# Minibinder substitutions against a DUF4351 domain-containing protein

Target, a DUF4351 domain-containing protein from Pseudomonadota: QGIQQGIQQGIQQGIQQGRVEGRHEGEALLLARLLARRFGPLPDWVDQRLAQASDDELNSWGEAMLSAPTLAAVFSERQH

Starting binder: SEEEEEEEEEEEEEKRYIIEFFNRIYKRLVDRYRRFLERSSSLSEEYKRAIRERLKEEKETLRELLEELLEN

Co-folded model of the target and the binder:
């Protein structure tokens, strides 16, 4: 019973940490879906770039993809 | 049922989350074009019109992407 309580408490703590990280991860996943919709299947480096991105970078790339002619252009534009 | 209510609350939170993300993108888009037009005061009206049409197209693209996500 004590072991089962410890496991359940560990699961609950993981859910809470996942929700905080999940918001950022959710935005990165959302952006990845949008990029794939516009530019086709994404190369592996895109996932790594999105995983390392700040919130500001995610917002900026979401804007950039609306006018960028290629996937690479989305990530090469500098924020002014 | 409680399970059905919890699923509806989670769906509403997800929709709110998606809308907030798109609102931030929209604000950045509009602010960028506003700054372009302010810097373009010496350009022809034909060029300024093209810039405004591009903004309109990007707004439509953003709206269509949002609608597709909310329907899924």
């Amino acid at each position: 019973q004590g072991i089962q309580q410890g496991i359940q408490q560990g699961i609950q703590q993981g859910i809470q940490q996942g929700r905080v990280e999940g918001r950022h991860e959710g935005e990165a996943l959302l952006l990845a879906r949008l990029l794939a919709r516009r530019f086709g299947p994404l190369p592996d480096w895109v996932d790594q770039r999105l995983a390392q991105a700040s919130d500001d970078e995610l917002n900026s790339w979401g804007e950039a993809m609306l006018s960028a002619p290629t996937l690479a252009a989305v990530f090469s534009e500098r924020q002014h | 049922s409680e399970e059905e209510e919890e699923e509806e609350e989670e769906e509403e939170e997800e929709k709110r989350y998606i809308i907030e993300f798109f609102n931030r993108i929209y604000k950045r888009l509009v602010d960028r074009y506003r700054r372009f037009l302010e810097r373009s005061s010496s350009l022809s009206e034909e060029y300024k019109r093209a810039i405004r049409e591009r903004l309109k197209e990007e707004k439509e693209t953003l709206r269509e992407l949002l609608e597709e996500l909310l329907e899924n």

All structures and outcomes described here were computed, and none was measured in an experiment.

## The charged residues of the interface

The first mutant combined R24L, L62F and E68R. Binder Arg24 had formed a salt bridge with target Glu27 and a hydrogen bond to Asn59. Binder Leu62 had rested on target Leu66, and binder Glu68 had paired with target Arg37. The predicted effect was strongly negative, and the starting design remained the parent. No reliable complex emerged; lost charge pairs and an arginine facing target Arg37 may both have contributed.

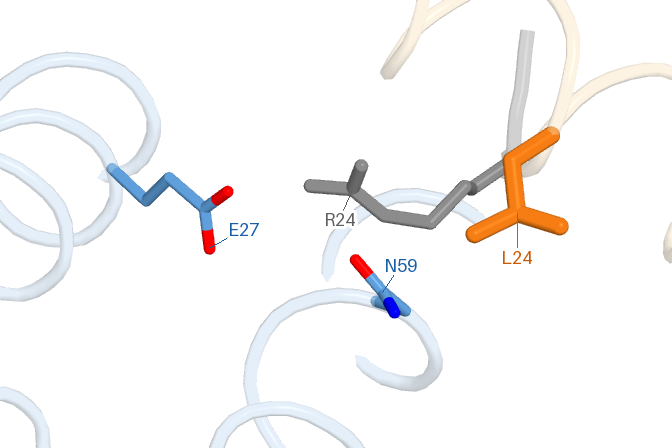
R24L overlaid on the parent's pose, with the old side chain gray, the new one orange, and target Glu27 and Asn59 blue. Each close-up shows one of several predicted models, with close polar atoms joined by dashes; a bond that most other predictions lack is treated as absent in the text.

L69E replaced a leucine near the end of binder helix 2 that lay against target Leu30 and Leu34. This mutant ranked far higher and became the parent. Glu69 kept those contacts and added salt bridges to target Arg33 and Arg37. Glutamate probably suited the site because its methylene groups could cover the leucines while its carboxylate reached the arginines.

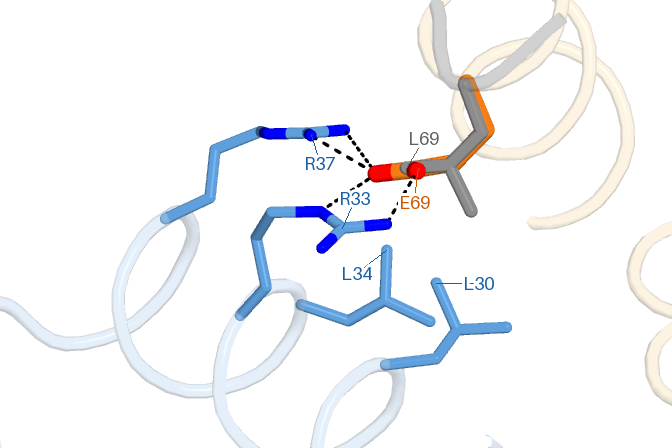
L69E with target Leu30, Arg33, Leu34 and Arg37.

Y33A, T61I and E68A came together. Binder Tyr33 had no lasting target contact, while Thr61 touched target Leu66 and Glu68 paired with target Arg37. The set was predicted to be neutral and was not kept. Ile61 reached target Arg38 as well as Leu66, and Ala68 only grazed target Arg37. Added packing, here and elsewhere, may have offset the lost salt bridge.

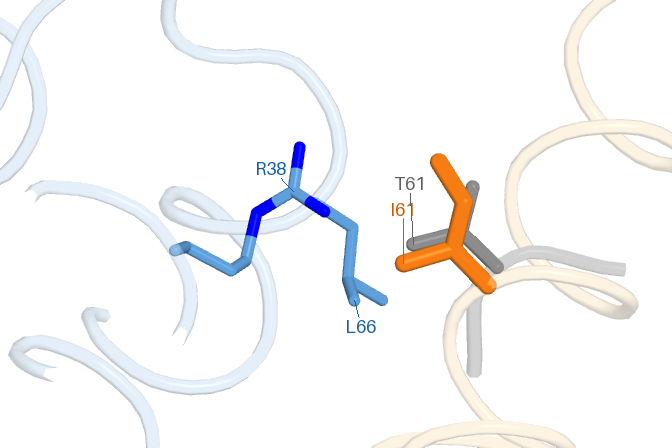
T61I with target Arg38 and Leu66.

## The packing faces of both helices

Y17R, F21V and L62N altered both binder helices. Tyr17 had lain along target Arg23, Gly26 and Glu27, Phe21 against target Glu27, Leu30 and Leu58, and Leu62 on target Leu66. The combination was computed to be highly unfavorable. The binder could not be placed with confidence, plausibly because so much nonpolar surface had been removed at once.

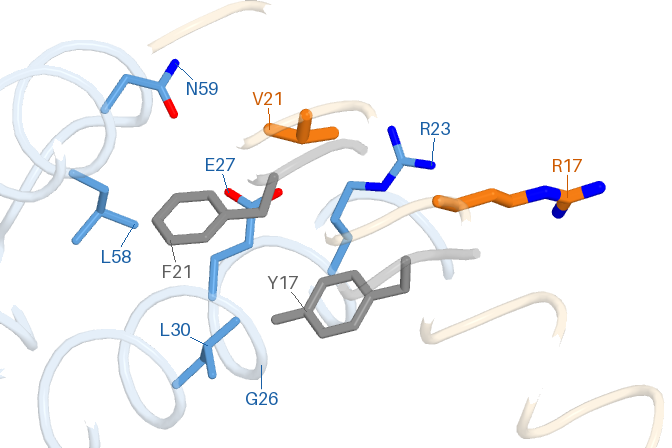
F21V and Y17R overlaid on the parent's pose, near target Arg23, Gly26, Glu27, Leu30 and Leu58.

E58V changed a helix 2 residue that touched target Leu66 and Ser67. The mutant ranked far below the parent. Val58 scarcely reached target Leu66, the binder shifted, and its Arg28 lost contact with target Ser60. The short, branched valine may have been unable to span the gap that glutamate had filled.

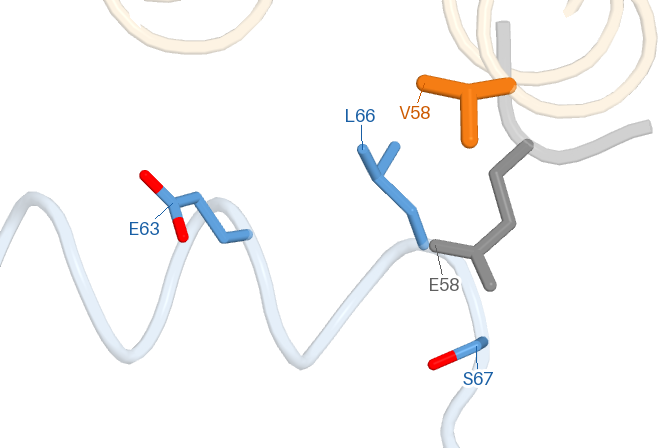
E58V with target Glu63, Leu66 and Ser67.

The next mutant carried Y17L, L29V and N72Q. Binder Tyr17 had covered target Arg23, Gly26 and Glu27, Leu29 had touched target Glu63, and the terminal Asn72 had no regular partner. The set was predicted to be beneficial, and all three substitutions joined L69E in the new parent. Leu17 and Val29 kept their predecessors' partners and Gln72 stayed free, while packing was lost between binder Arg24 and target Asn59 and between binder Glu58 and target Ser67. These contacts did not explain the gain, and no single substitution could be credited.

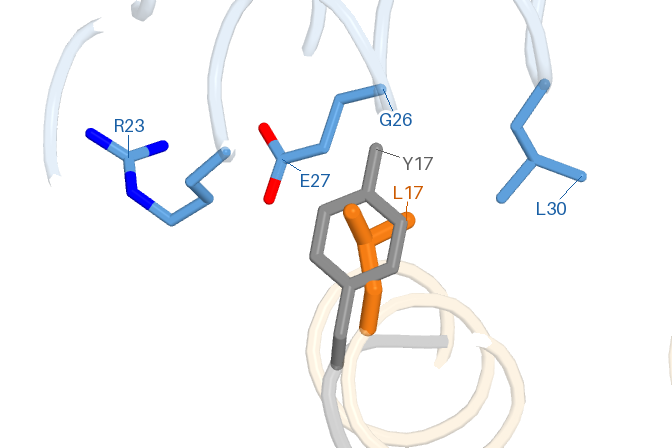
Y17L with target Arg23, Gly26, Glu27 and Leu30.

I18V, F21Y and I25R ran along one face of binder helix 1. Ile18 had touched target Leu30, Phe21 had met target Glu27, Leu30 and Leu58, and Ile25 had sat over target Gly62 and Glu63. Together they were expected to hurt considerably. No dependable binding arrangement was found. A hydroxyl among the target's leucines, or a long charged side chain over its Gly62, may have fitted poorly.

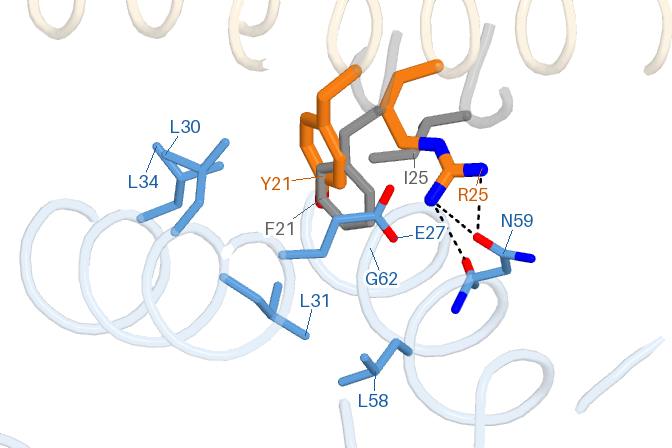
F21Y and I25R with target Glu27, Leu30, Leu31, Leu34, Leu58, Asn59 and Gly62.

## The nonpolar center and its surroundings

L55H affected a helix 2 position with no persistent target contact. It was predicted to be neutral, and the parent was retained. His55 also stayed clear of the target. Extra packing appeared elsewhere, including binder Phe21 on target Leu31, without evident benefit.

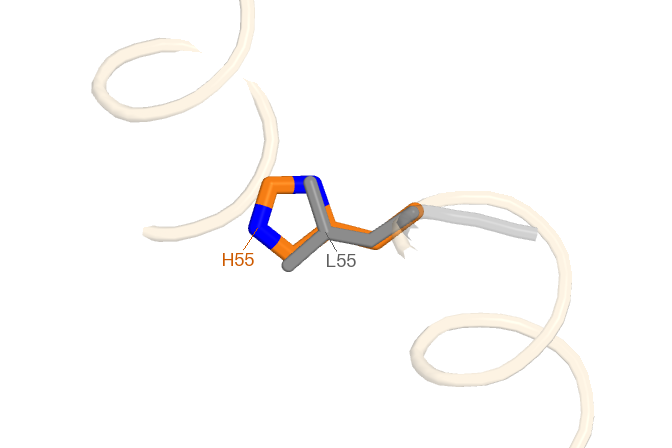
L55H, with no target residue near enough to draw.

E14N, F22H and V29Y all fell in binder helix 1. Glu14 had only brushed target Arg33, whereas Phe22 lay on target Leu34 and Val29 on target Glu63. The predicted effect was large and negative. The complex was too uncertain to show new contacts, but a polar histidine against target Leu34 or crowding by the tyrosine could have been responsible.

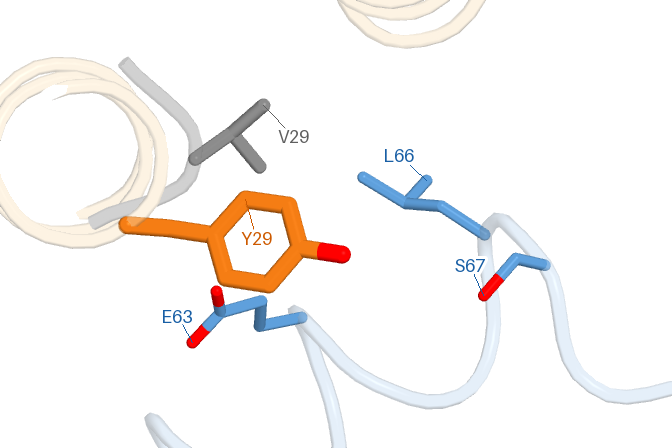
V29Y overlaid on the parent's pose, near target Glu63, Leu66 and Ser67.

K48R exchanged a helix 2 lysine that lay outside the interface. The mutant ranked about level with the parent and was not carried forward. Arg48 kept the positive charge and likewise found no steady partner, which probably accounted for the result.

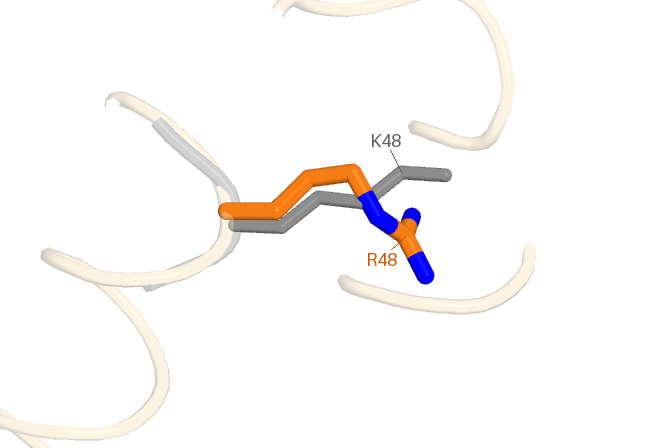
K48R, with no target residue close enough to show.

L17K, I25Q and L65V were tried together. Binder Leu17 had contacted target Arg23, Gly26 and Glu27, Ile25 had covered target Gly62 and Glu63, and Leu65 had leaned on target Arg38. The mutant was predicted to be strongly deleterious. It had no well-defined position on the target, perhaps because lysine and glutamine interrupted the nonpolar stripe of helix 1 while valine shortened the reach of helix 2.

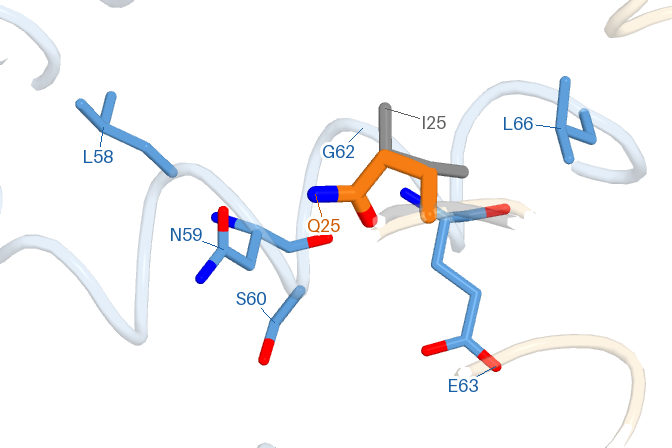
I25Q overlaid on the parent's pose, near target Asn59, Gly62, Glu63 and Leu66.

F21N, R28Q and L65E followed. Binder Phe21 had nestled against target Glu27, Leu30 and Leu58, and Leu65 against target Arg38. Binder Arg28 had formed salt bridges with target Asp56 and Glu63 while touching Asn59 and Ser60. This mutant ranked much lower than the parent. No trustworthy complex was obtained; the likely costs were polar groups at packing positions and the loss of the arginine's charge.

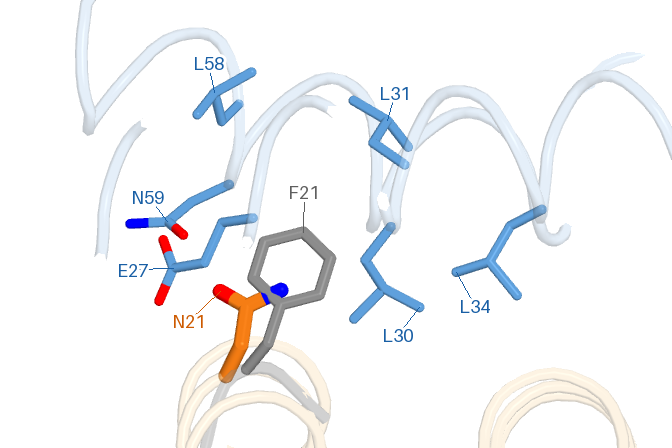
F21N overlaid on the parent's pose, near target Glu27, Leu30, Leu31, Leu34, Leu58 and Asn59.

N23R replaced a binder helix 1 asparagine that made no consistent contact with the target. The computed effect was negligible, so the parent stood. The new arginine did not engage the target either, suggesting a tolerant position, although binder Leu65 picked up a contact with target Leu34.

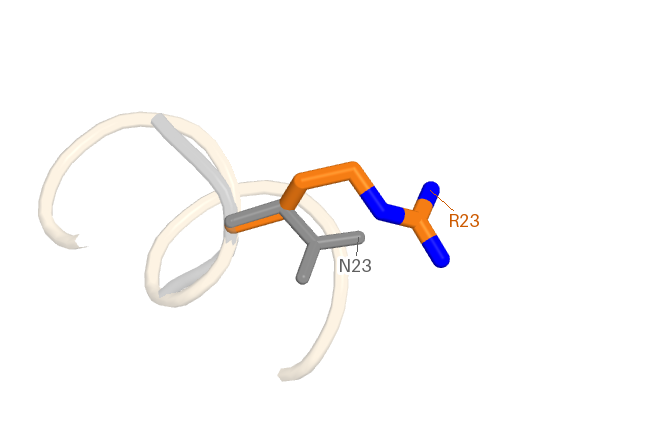
Binder substitution N23R, with no target residue within drawing distance.

## Around target Leu30 and Arg37

F21M, L62I and E68G were combined. Binder Phe21 had touched target Glu27, Leu30 and Leu58, Leu62 had met target Leu66, and Glu68 had paired with target Arg37. The set was computed to be very unfavorable. Met21 traded target Leu58 for Leu31, Ile62 stayed on target Leu66, and Gly68 hardly reached target Arg37. Losing the aromatic ring or putting a flexible glycine in helix 2 may have mattered, but their effects could not be separated.

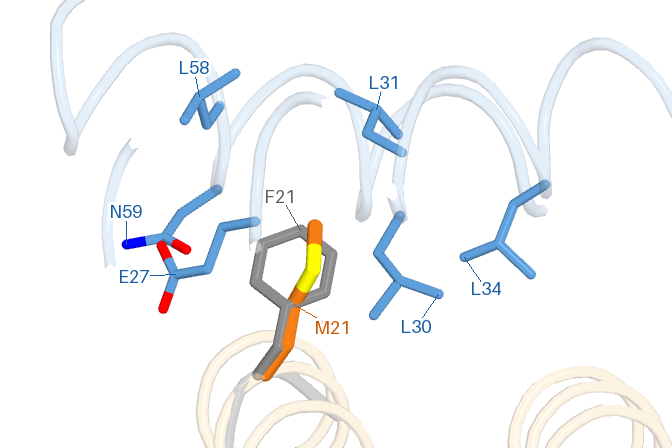
F21M with target Glu27, Leu30, Leu31, Leu34, Leu58 and Asn59.

E68D shortened the binder side chain that lay against target Arg37 and formed a salt bridge with it. The substitution was predicted to be neutral and was not adopted. Asp68 lost the bridge and made only glancing contact. That pairing therefore seemed dispensable, possibly because binder Glu69 also engaged target Arg37.

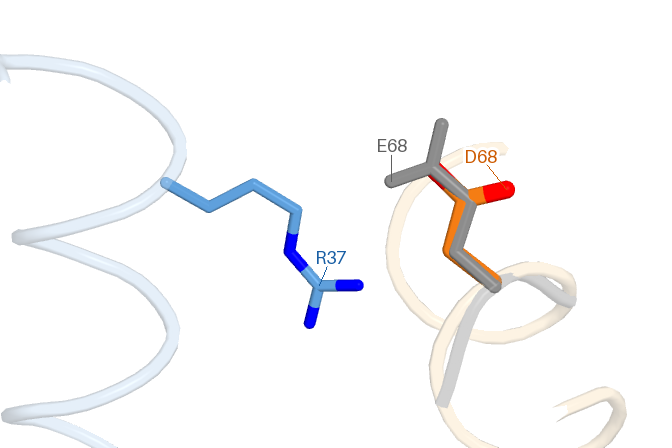
E68D with target Arg37.

F21K, F22L and E58L altered both helices. Binder Phe21 had contacted target Glu27, Leu30 and Leu58, Phe22 had covered target Leu34, and Glu58 had touched target Leu66. The combination was expected to hurt badly. The binder's placement became uncertain. A charge among the target's leucines was a plausible cause, as was replacing binder Glu58, where valine alone had been costly.

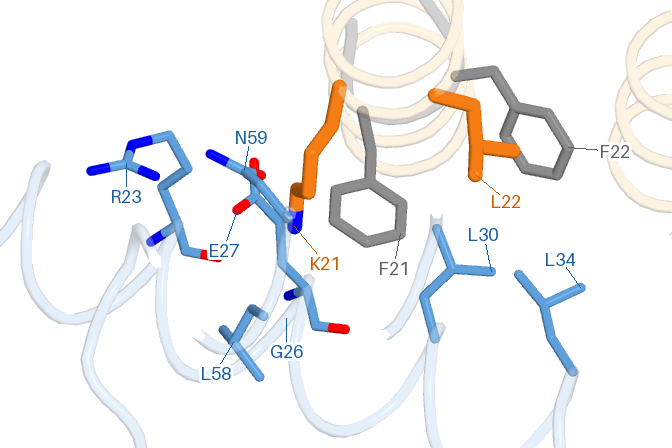
F21K and F22L overlaid on the parent's pose, near target Glu27, Leu30, Leu34 and Leu58.

## The interface as a whole

The best design overall carried Y17L, L29V, L69E and N72Q, ranked far higher than the starting binder, and had a confidently predicted interface.

Its sequence: SEEEEEEEEEEEEEKRLIIEFFNRIYKRVVDRYRRFLERSSSLSEEYKRAIRERLKEEKETLRELLEEELEQ

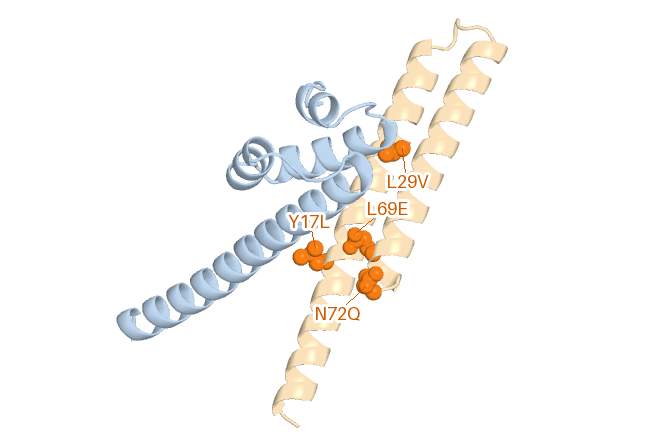
The final complex, with the target pale blue, the binder pale orange, and side chains that differ from the start as orange spheres.

The predictions favored a nonpolar stripe on binder helix 1: Leu17 over target Gly26, Ile18 and Phe21 on target Leu30, Phe22 on target Leu34, and Ile25 over target Gly62. Helix 2 complemented it with Glu58, Thr61 and Leu62 around target Leu66, and Leu65 on target Arg38.

Around this center they favored complementary charges. Binder Arg24, Arg28 and Arg32 met the target's acidic Glu27, Asp56 and Glu63. The clearest individual gain came from glutamate at binder position 69, which reached target Arg33 and Arg37 without giving up its packing.

The changes to avoid were valine at binder position 58 and, less certainly, polar or charged residues in the stripe. Every mutant lacking Phe21 ranked far lower, although each carried other substitutions too. Single changes outside the interface, at binder positions 23, 48 and 55, made little predicted difference, as did shortening Glu68 to aspartate.